Scientist: The target is a nuclear transport factor 2 family protein from Nocardioides aestuarii.

Target sequence: MPSRTIAGMDHVAAFDAAVDSGDWEGFARRFSEDAVMVFHGVPAGPFEGRAAIAAAYAADPPDEPLEVVGPVVVDGDFLVLHFCWVDSGGTGTMRLRLDPAGLVARLEVSFDPPSDG

Starting minibinder: MRRMSNEKVRRIRGRGLTEEALREEVREGLREGRYTADDVRELIYIYSSLGHRRKAEIVRRLLEEAERAQ

Folding the sequences together gives this model.
Amino acid sequence: MPSRTIAGMDHVAAFDAAVDSGDWEGFARRFSEDAVMVFHGVPAGPFEGRAAIAAAYAADPPDEPLEVVGPVVVDGDFLVLHFCWVDSGGTGTMRLRLDPAGLVARLEVSFDPPSDG
Amino acid sequence: MRRMSNEKVRRIRGRGLTEEALREEVREGLREGRYTADDVRELIYIYSSLGHRRKAEIVRRLLEEAERAQ
Repeated sequence: MPSRTIAGMDHVAAFDAAVDSGDWEGFARRFSEDAVMVFHGVPAGPFEGRAAIAAAYAADPPDEPLEVVGPVVVDGDFLVLHFCWVDSGGTGTMRLRLDPAGLVARLEVSFDPPSDG
Repeated sequence: MRRMSNEKVRRIRGRGLTEEALREEVREGLREGRYTADDVRELIYIYSSLGHRRKAEIVRRLLEEAERAQ
């Protein structure tokens, strides 16, 4: 299994740990200093920089964990994974691009409508 | 006919309200006619999408209360 697919699973595991611990500063250290986080289809972000990402989560933290659904796929420089919110069941897609040091340089998240229909 | 606008929902979302403040804001906004049911459904979708399960449930219950009173 390529190390990049492990990195995708690790990102979600780290997110879930931060939901449990409230340590969004620690989670944000997984991002490069100038990372960009984008949410598509909802009025949040974009967030530019590790500090902005940490602040966004700390200001209004998510309160449920994610689960990866299906395989992590490599698409050029991006890792692509599908997820669901464990408790509420909503689904979406993350696209992650890592820098040479293995930190997240770009994260794009999109959300499905209430069904996959 | 009220124009749907992400600006109302974005403004609520961007204020970073506590659960108690959110409950008061949505309840008052519905009672005073500042928010339509569709505005509130959009807010539920946004909180749910971003993983704010408790806030989504708070808003959902307030909408249900308002619709039952009609």

All structures and outcomes here are model predictions, with no experimental testing behind them.

The first variant combines G51→Y and R53→H. Binder G51, in a loop, shares a backbone hydrogen bond with target D63. R53, in helix 4, bonds to D63 through its backbone, lies against target E64 and forms a salt bridge with target D87. What happens?

Colleague: Predicted binding is sharply reduced, and no reliable pose emerges. Tyrosine may crowd the loop, and histidine probably cannot sustain the salt bridge, but their effects are inseparable here. The starting design remains our template, the best so far.

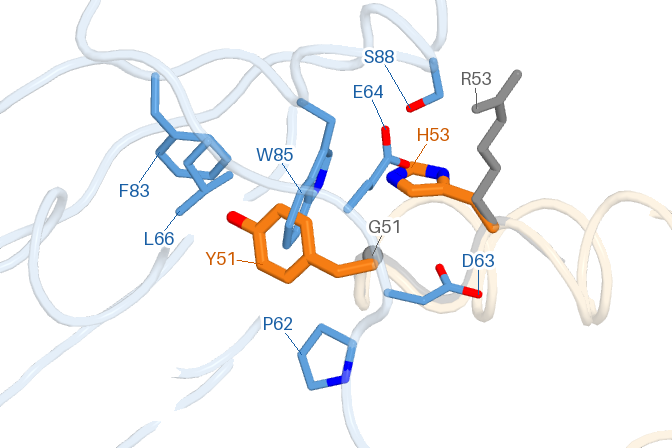
G51→Y and R53→H overlaid on the earlier pose near target D63, E64 and W85, with old side chains gray, new ones orange and target residues blue. Throughout, dashed lines are the polar contacts of just the one model drawn; the text follows the consensus of the predictions, so the two can differ.

Scientist: What about S49→W in helix 3? The serine rests against target F111, and its backbone hydrogen-bonds to target W85.

Colleague: That is predicted to weaken binding. Tryptophan keeps those interactions, reaches target V42, P113 and P114, and bonds to the backbone of target D112. The extra contacts don't explain the loss, though accommodating the ring may carry a cost.

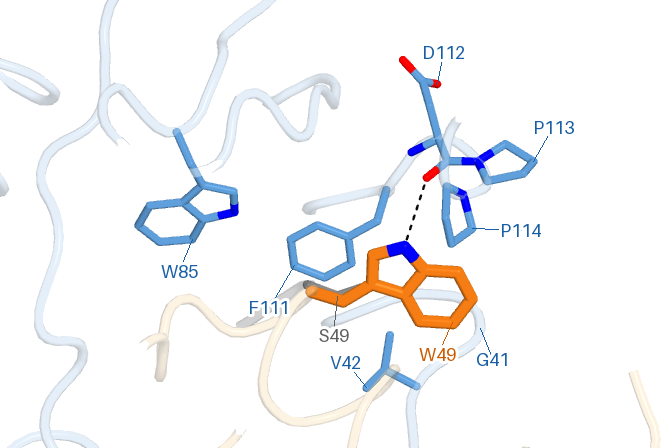
S49→W among target V42, W85, F111 and D112.

Scientist: Take G51→D alone, at the glycine whose backbone pairs with target D63.

Colleague: It is predicted to be severely damaging, leaving the binder's placement uncertain. Aspartate adds a side chain and brings negative charge near acidic target residues; either could disturb the pairing.

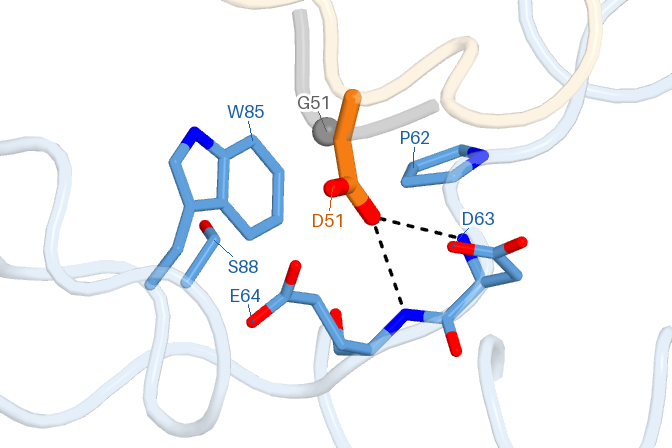
G51→D near target P62, D63 and E64.

Scientist: Next come Y45→M and R54→Y. Y45, in helix 3, only grazes target G41, V42, F111 and D112. R54, in helix 4, leans on target D63 and bonds to it through the backbone.

Colleague: Together they greatly reduce predicted binding. Methionine brushes only G41 and V42, tyrosine keeps the D63 interactions, and binder N6 now meets target P43. Losing positive charge beside D63 might matter, but neither mutation is isolated.

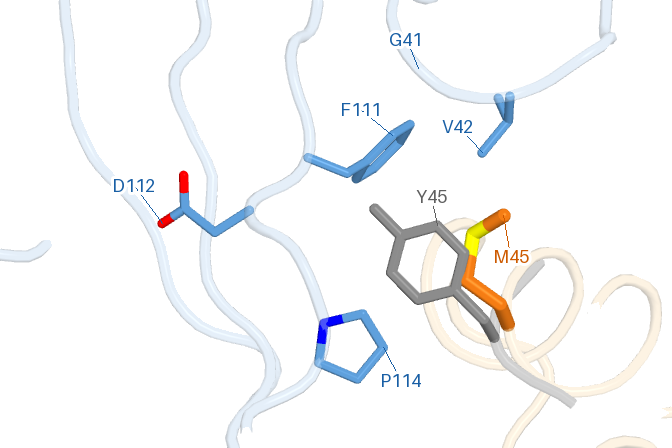
Y45→M beside target G41, V42, F111 and D112.

Scientist: How does G51→E affect the glycine's backbone link to target D63?

Colleague: Predicted binding falls steeply, and there is no dependable pose in which to inspect that link. A longer acid evidently shares aspartate's problem, perhaps charge, lack of room or both.

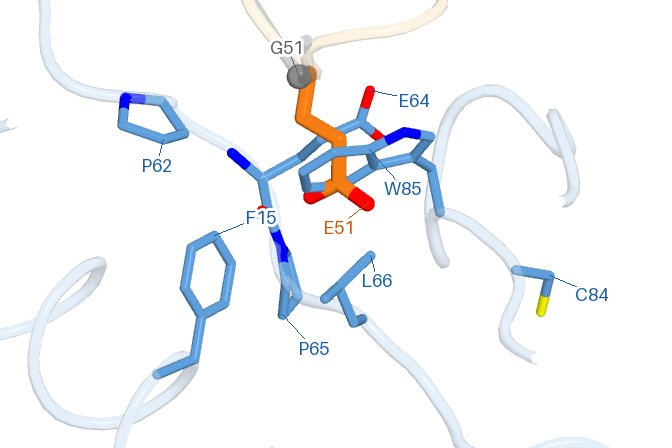
G51→E overlaid on the earlier pose near target P62, E64, L66 and W85.

Scientist: Consider L50→F with H52→F. L50, in helix 3, nestles among target F39, V42, A44 and F111. H52, in the loop, contacts target D60 and hydrogen-bonds to its backbone.

Colleague: The pair is predicted to be highly damaging, with no convincing bound arrangement. A rigid ring may fit leucine's site poorly, and phenylalanine cannot make histidine's side-chain hydrogen bond. Either could be responsible.

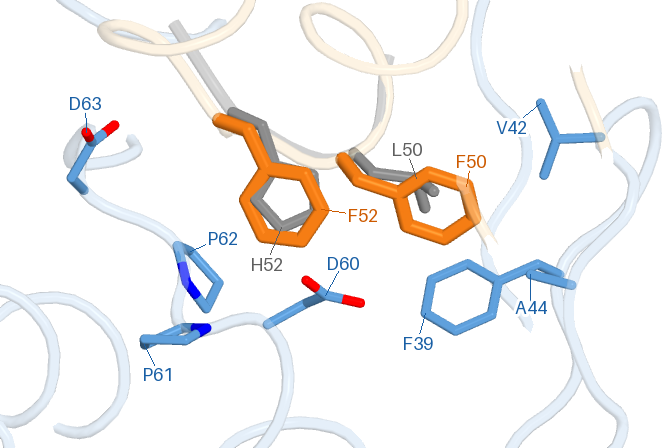
L50→F and H52→F near target F39, V42, A44 and D60.

Scientist: And R10→E with S49→M? R10, in helix 1, lies against target P43, while S49 meets target W85 and F111.

Colleague: Predicted binding is reduced. Both keep their contacts and methionine adds target V42, but binder R13 loses its salt bridge to target D60. Extra negative charge may be unwelcome against this acidic target, or position 49 may prefer something small.

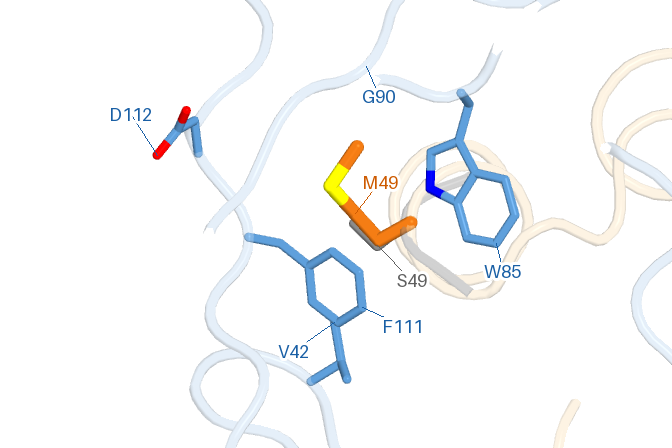
S49→M beside target V42, W85 and F111.

Scientist: Now I46→L and R53→N. I46, in helix 3, sits on target V42 and P43, and R53 supplies the salt bridge to target D87.

Colleague: This variant is predicted to weaken binding. Leucine retains both partners, although binder L50 loses V42. Asparagine keeps target D63 and E64 but loses D87. Altered packing and the missing charge are both plausible causes.

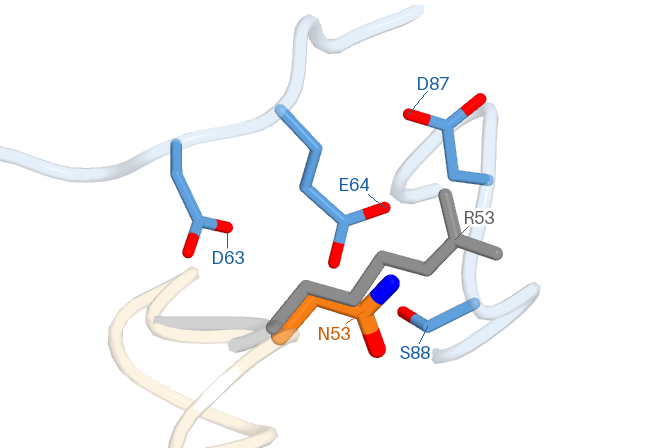
R53→N near target D63, E64 and D87.

Scientist: What of R13→F with R53→K? R13, in helix 1, pairs its charge with target D60, as R53 does with target D87.

Colleague: The combination is predicted to be advantageous and becomes the template. Phenylalanine gives up D60 and settles against target P43, while lysine preserves all of arginine's interactions. Aromatic rings often pack well on proline, which may explain the gain, though neither mutation appears alone.

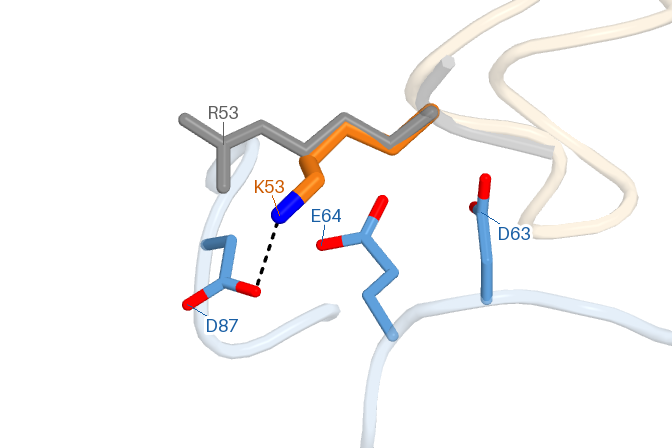
R53→K with target D63, E64 and D87.

Scientist: On that template, what does L50→K do to the leucine's seat among target F39, V42, A44 and F111?

Colleague: It is predicted to weaken binding greatly. Lysine keeps only V42 and forms a salt bridge with target D60, while binder F13 loses target P43. The new charge pair apparently cannot repay the lost hydrophobic packing.

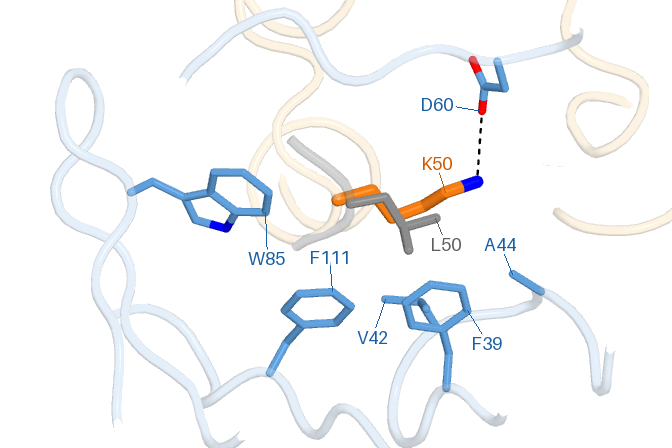
L50→K near target F39, V42, D60 and F111.

Scientist: And R54→K, where arginine both touches target D63 and bonds to it through the backbone?

Colleague: Predicted binding is essentially unchanged, so the template keeps arginine. Lysine loses the packing but retains the backbone bond and positive charge, which seem sufficient.

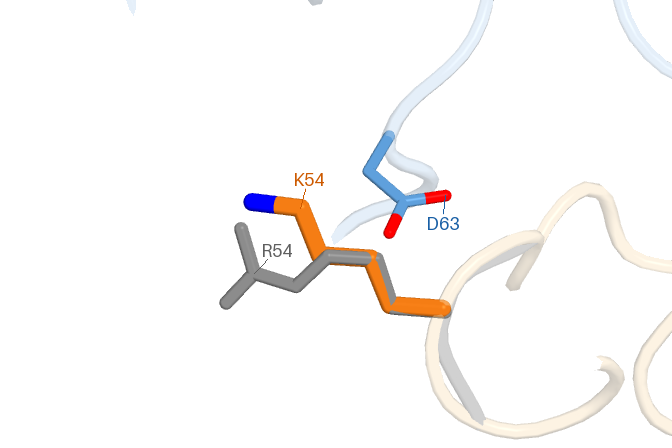
R54→K beside target D63.

Scientist: Suppose we pair S48→D with K53→E. The backbone of S48, in helix 3, bonds to target W85. K53 contacts target D63, E64 and D87.

Colleague: That is predicted to be very damaging, and no trustworthy pose remains. Both add acid near an acidic surface, and glutamate would face its former salt-bridge partner D87. Repulsion is likely, though each mutation's share is unknown.

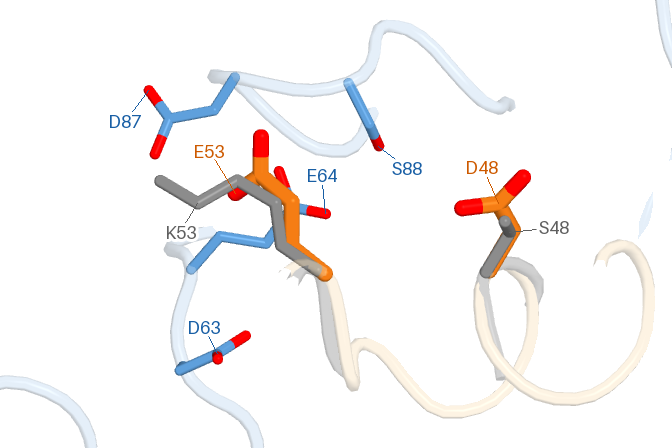
S48→D and K53→E overlaid on the earlier pose near target D63, E64 and D87.

Scientist: G51→M puts an uncharged side chain on the glycine that bonds to target D63. How does it fare?

Colleague: Predicted binding is drastically reduced, without a well-defined complex. Charge alone therefore seems unable to explain this position's sensitivity.

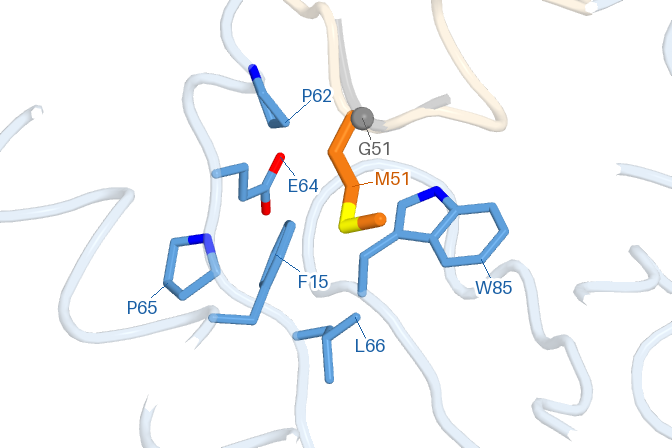
G51→M near target F15, P62, L66 and W85.

Scientist: And G51→V, a shorter side chain at that same backbone contact?

Colleague: It too is predicted to weaken binding severely, with the pose unresolved. Every replacement tried fares poorly, suggesting either no room for a side chain or a loop conformation that favors glycine.

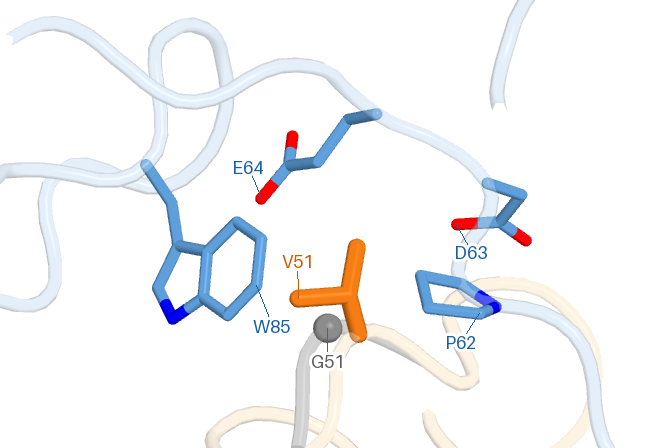
G51→V near target P62, D63, E64 and W85.

Scientist: What about L50→Y with R54→S? Leucine occupies the target's hydrophobic patch, and arginine lies against target D63.

Colleague: Predicted binding suffers a large drop. Tyrosine keeps all of leucine's partners, serine retains only the backbone bond, and binder H52 gains a hydrogen bond to target D60. The contacts leave the cause unclear; a bulky, polar ring at 50 or lost charge at 54 could contribute.

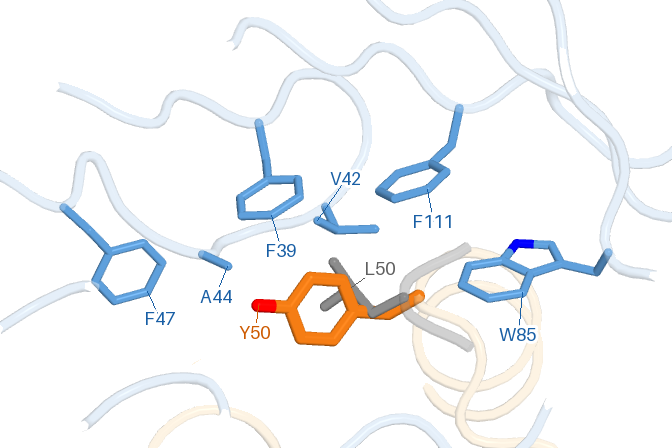
L50→Y among target F39, V42, A44 and F111.

Scientist: R10→G removes a side chain resting on target P43. Does that matter?

Colleague: It is predicted to be tolerated, with no clear gain, so the template stays. Glycine hardly reaches P43, suggesting that arginine's contact contributes little.

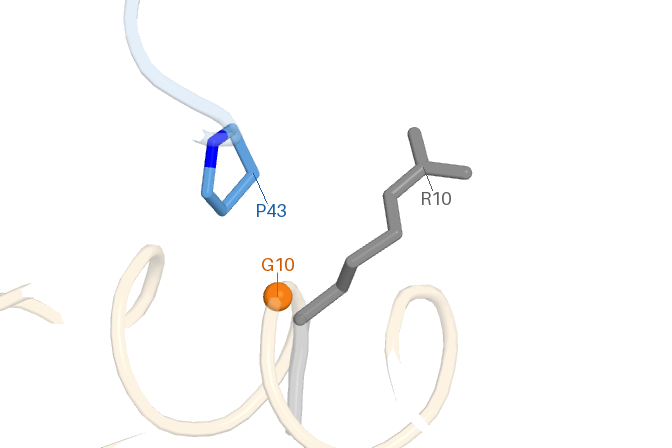
R10→G near target P43.

Scientist: Then G16→I, at a loop glycine with no consistent target contact?

Colleague: Predicted binding is improved, and this becomes the template. Isoleucine lies against target A59 and D60, while binder M4 gains target V42 and P43. The added nonpolar surface probably extends the interface.

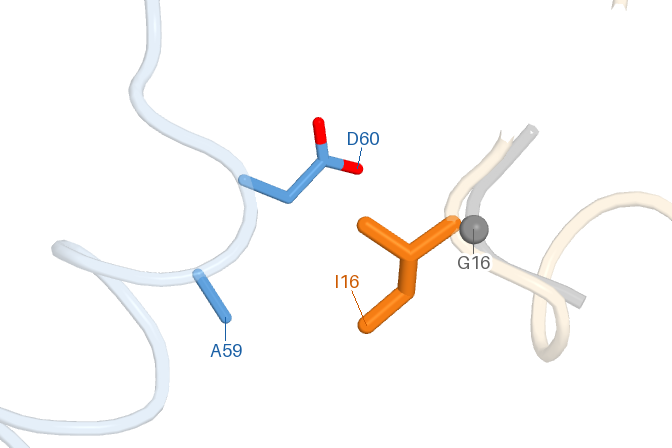
G16→I beside target A59 and D60.

Scientist: How about K55→Q? This helix 4 lysine forms a salt bridge with target D60.

Colleague: The mutation is predicted to be strongly damaging. Glutamine only skims target D60 and D63. Binder I16 loses D60 and R54 loses its packing on D63, although Y45 gains target P113 and binder E19 no longer sits near D63's like charge. The salt bridge probably steadies this edge of the interface.

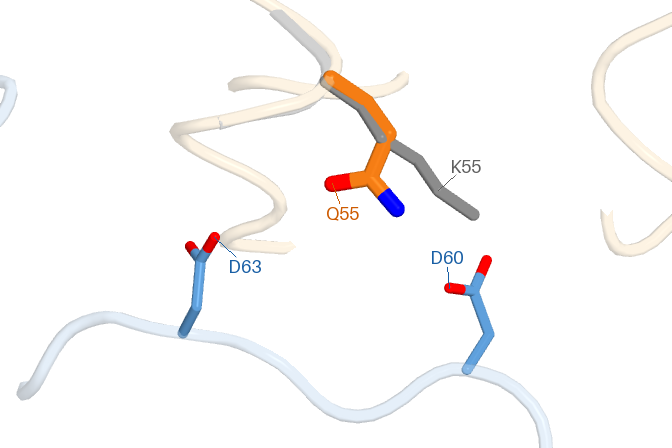
K55→Q near target D60 and D63.

Scientist: Which design is best overall?

Colleague: The template carrying R13→F, G16→I and R53→K. Its predicted binding is much improved over the start, and its interface is modelled with confidence.

Final sequence: MRRMSNEKVRRIFGRILTEEALREEVREGLREGRYTADDVRELIYIYSSLGHKRKAEIVRRLLEEAERAQ

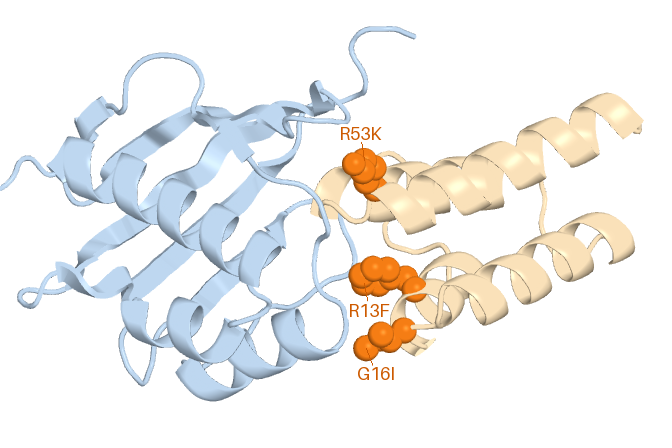
The final complex, with the target pale blue, the binder pale orange and side chains differing from the start as orange spheres.

Scientist: So what does this target want from a binder?

Colleague: The predictions favor a hydrophobic core bordered by positive charge. Binder L50 covers target F39, V42, A44 and F111, with I46 alongside on V42 and P43. Small S49 bonds through its backbone to target W85, and G51 pairs with the backbone of target D63. Positive side chains suit binder positions 53, 54 and 55, facing target D87, D63 and D60 respectively. At the edges, nonpolar I16 helps, F13 probably does, and R10 seems dispensable.

The predictions argue against replacing G51, adding bulk at 49, putting charge at 50 or neutralizing K55. Rings at 50 and added acids at 48 or 53 also look unfavorable, though that evidence comes only from paired mutations.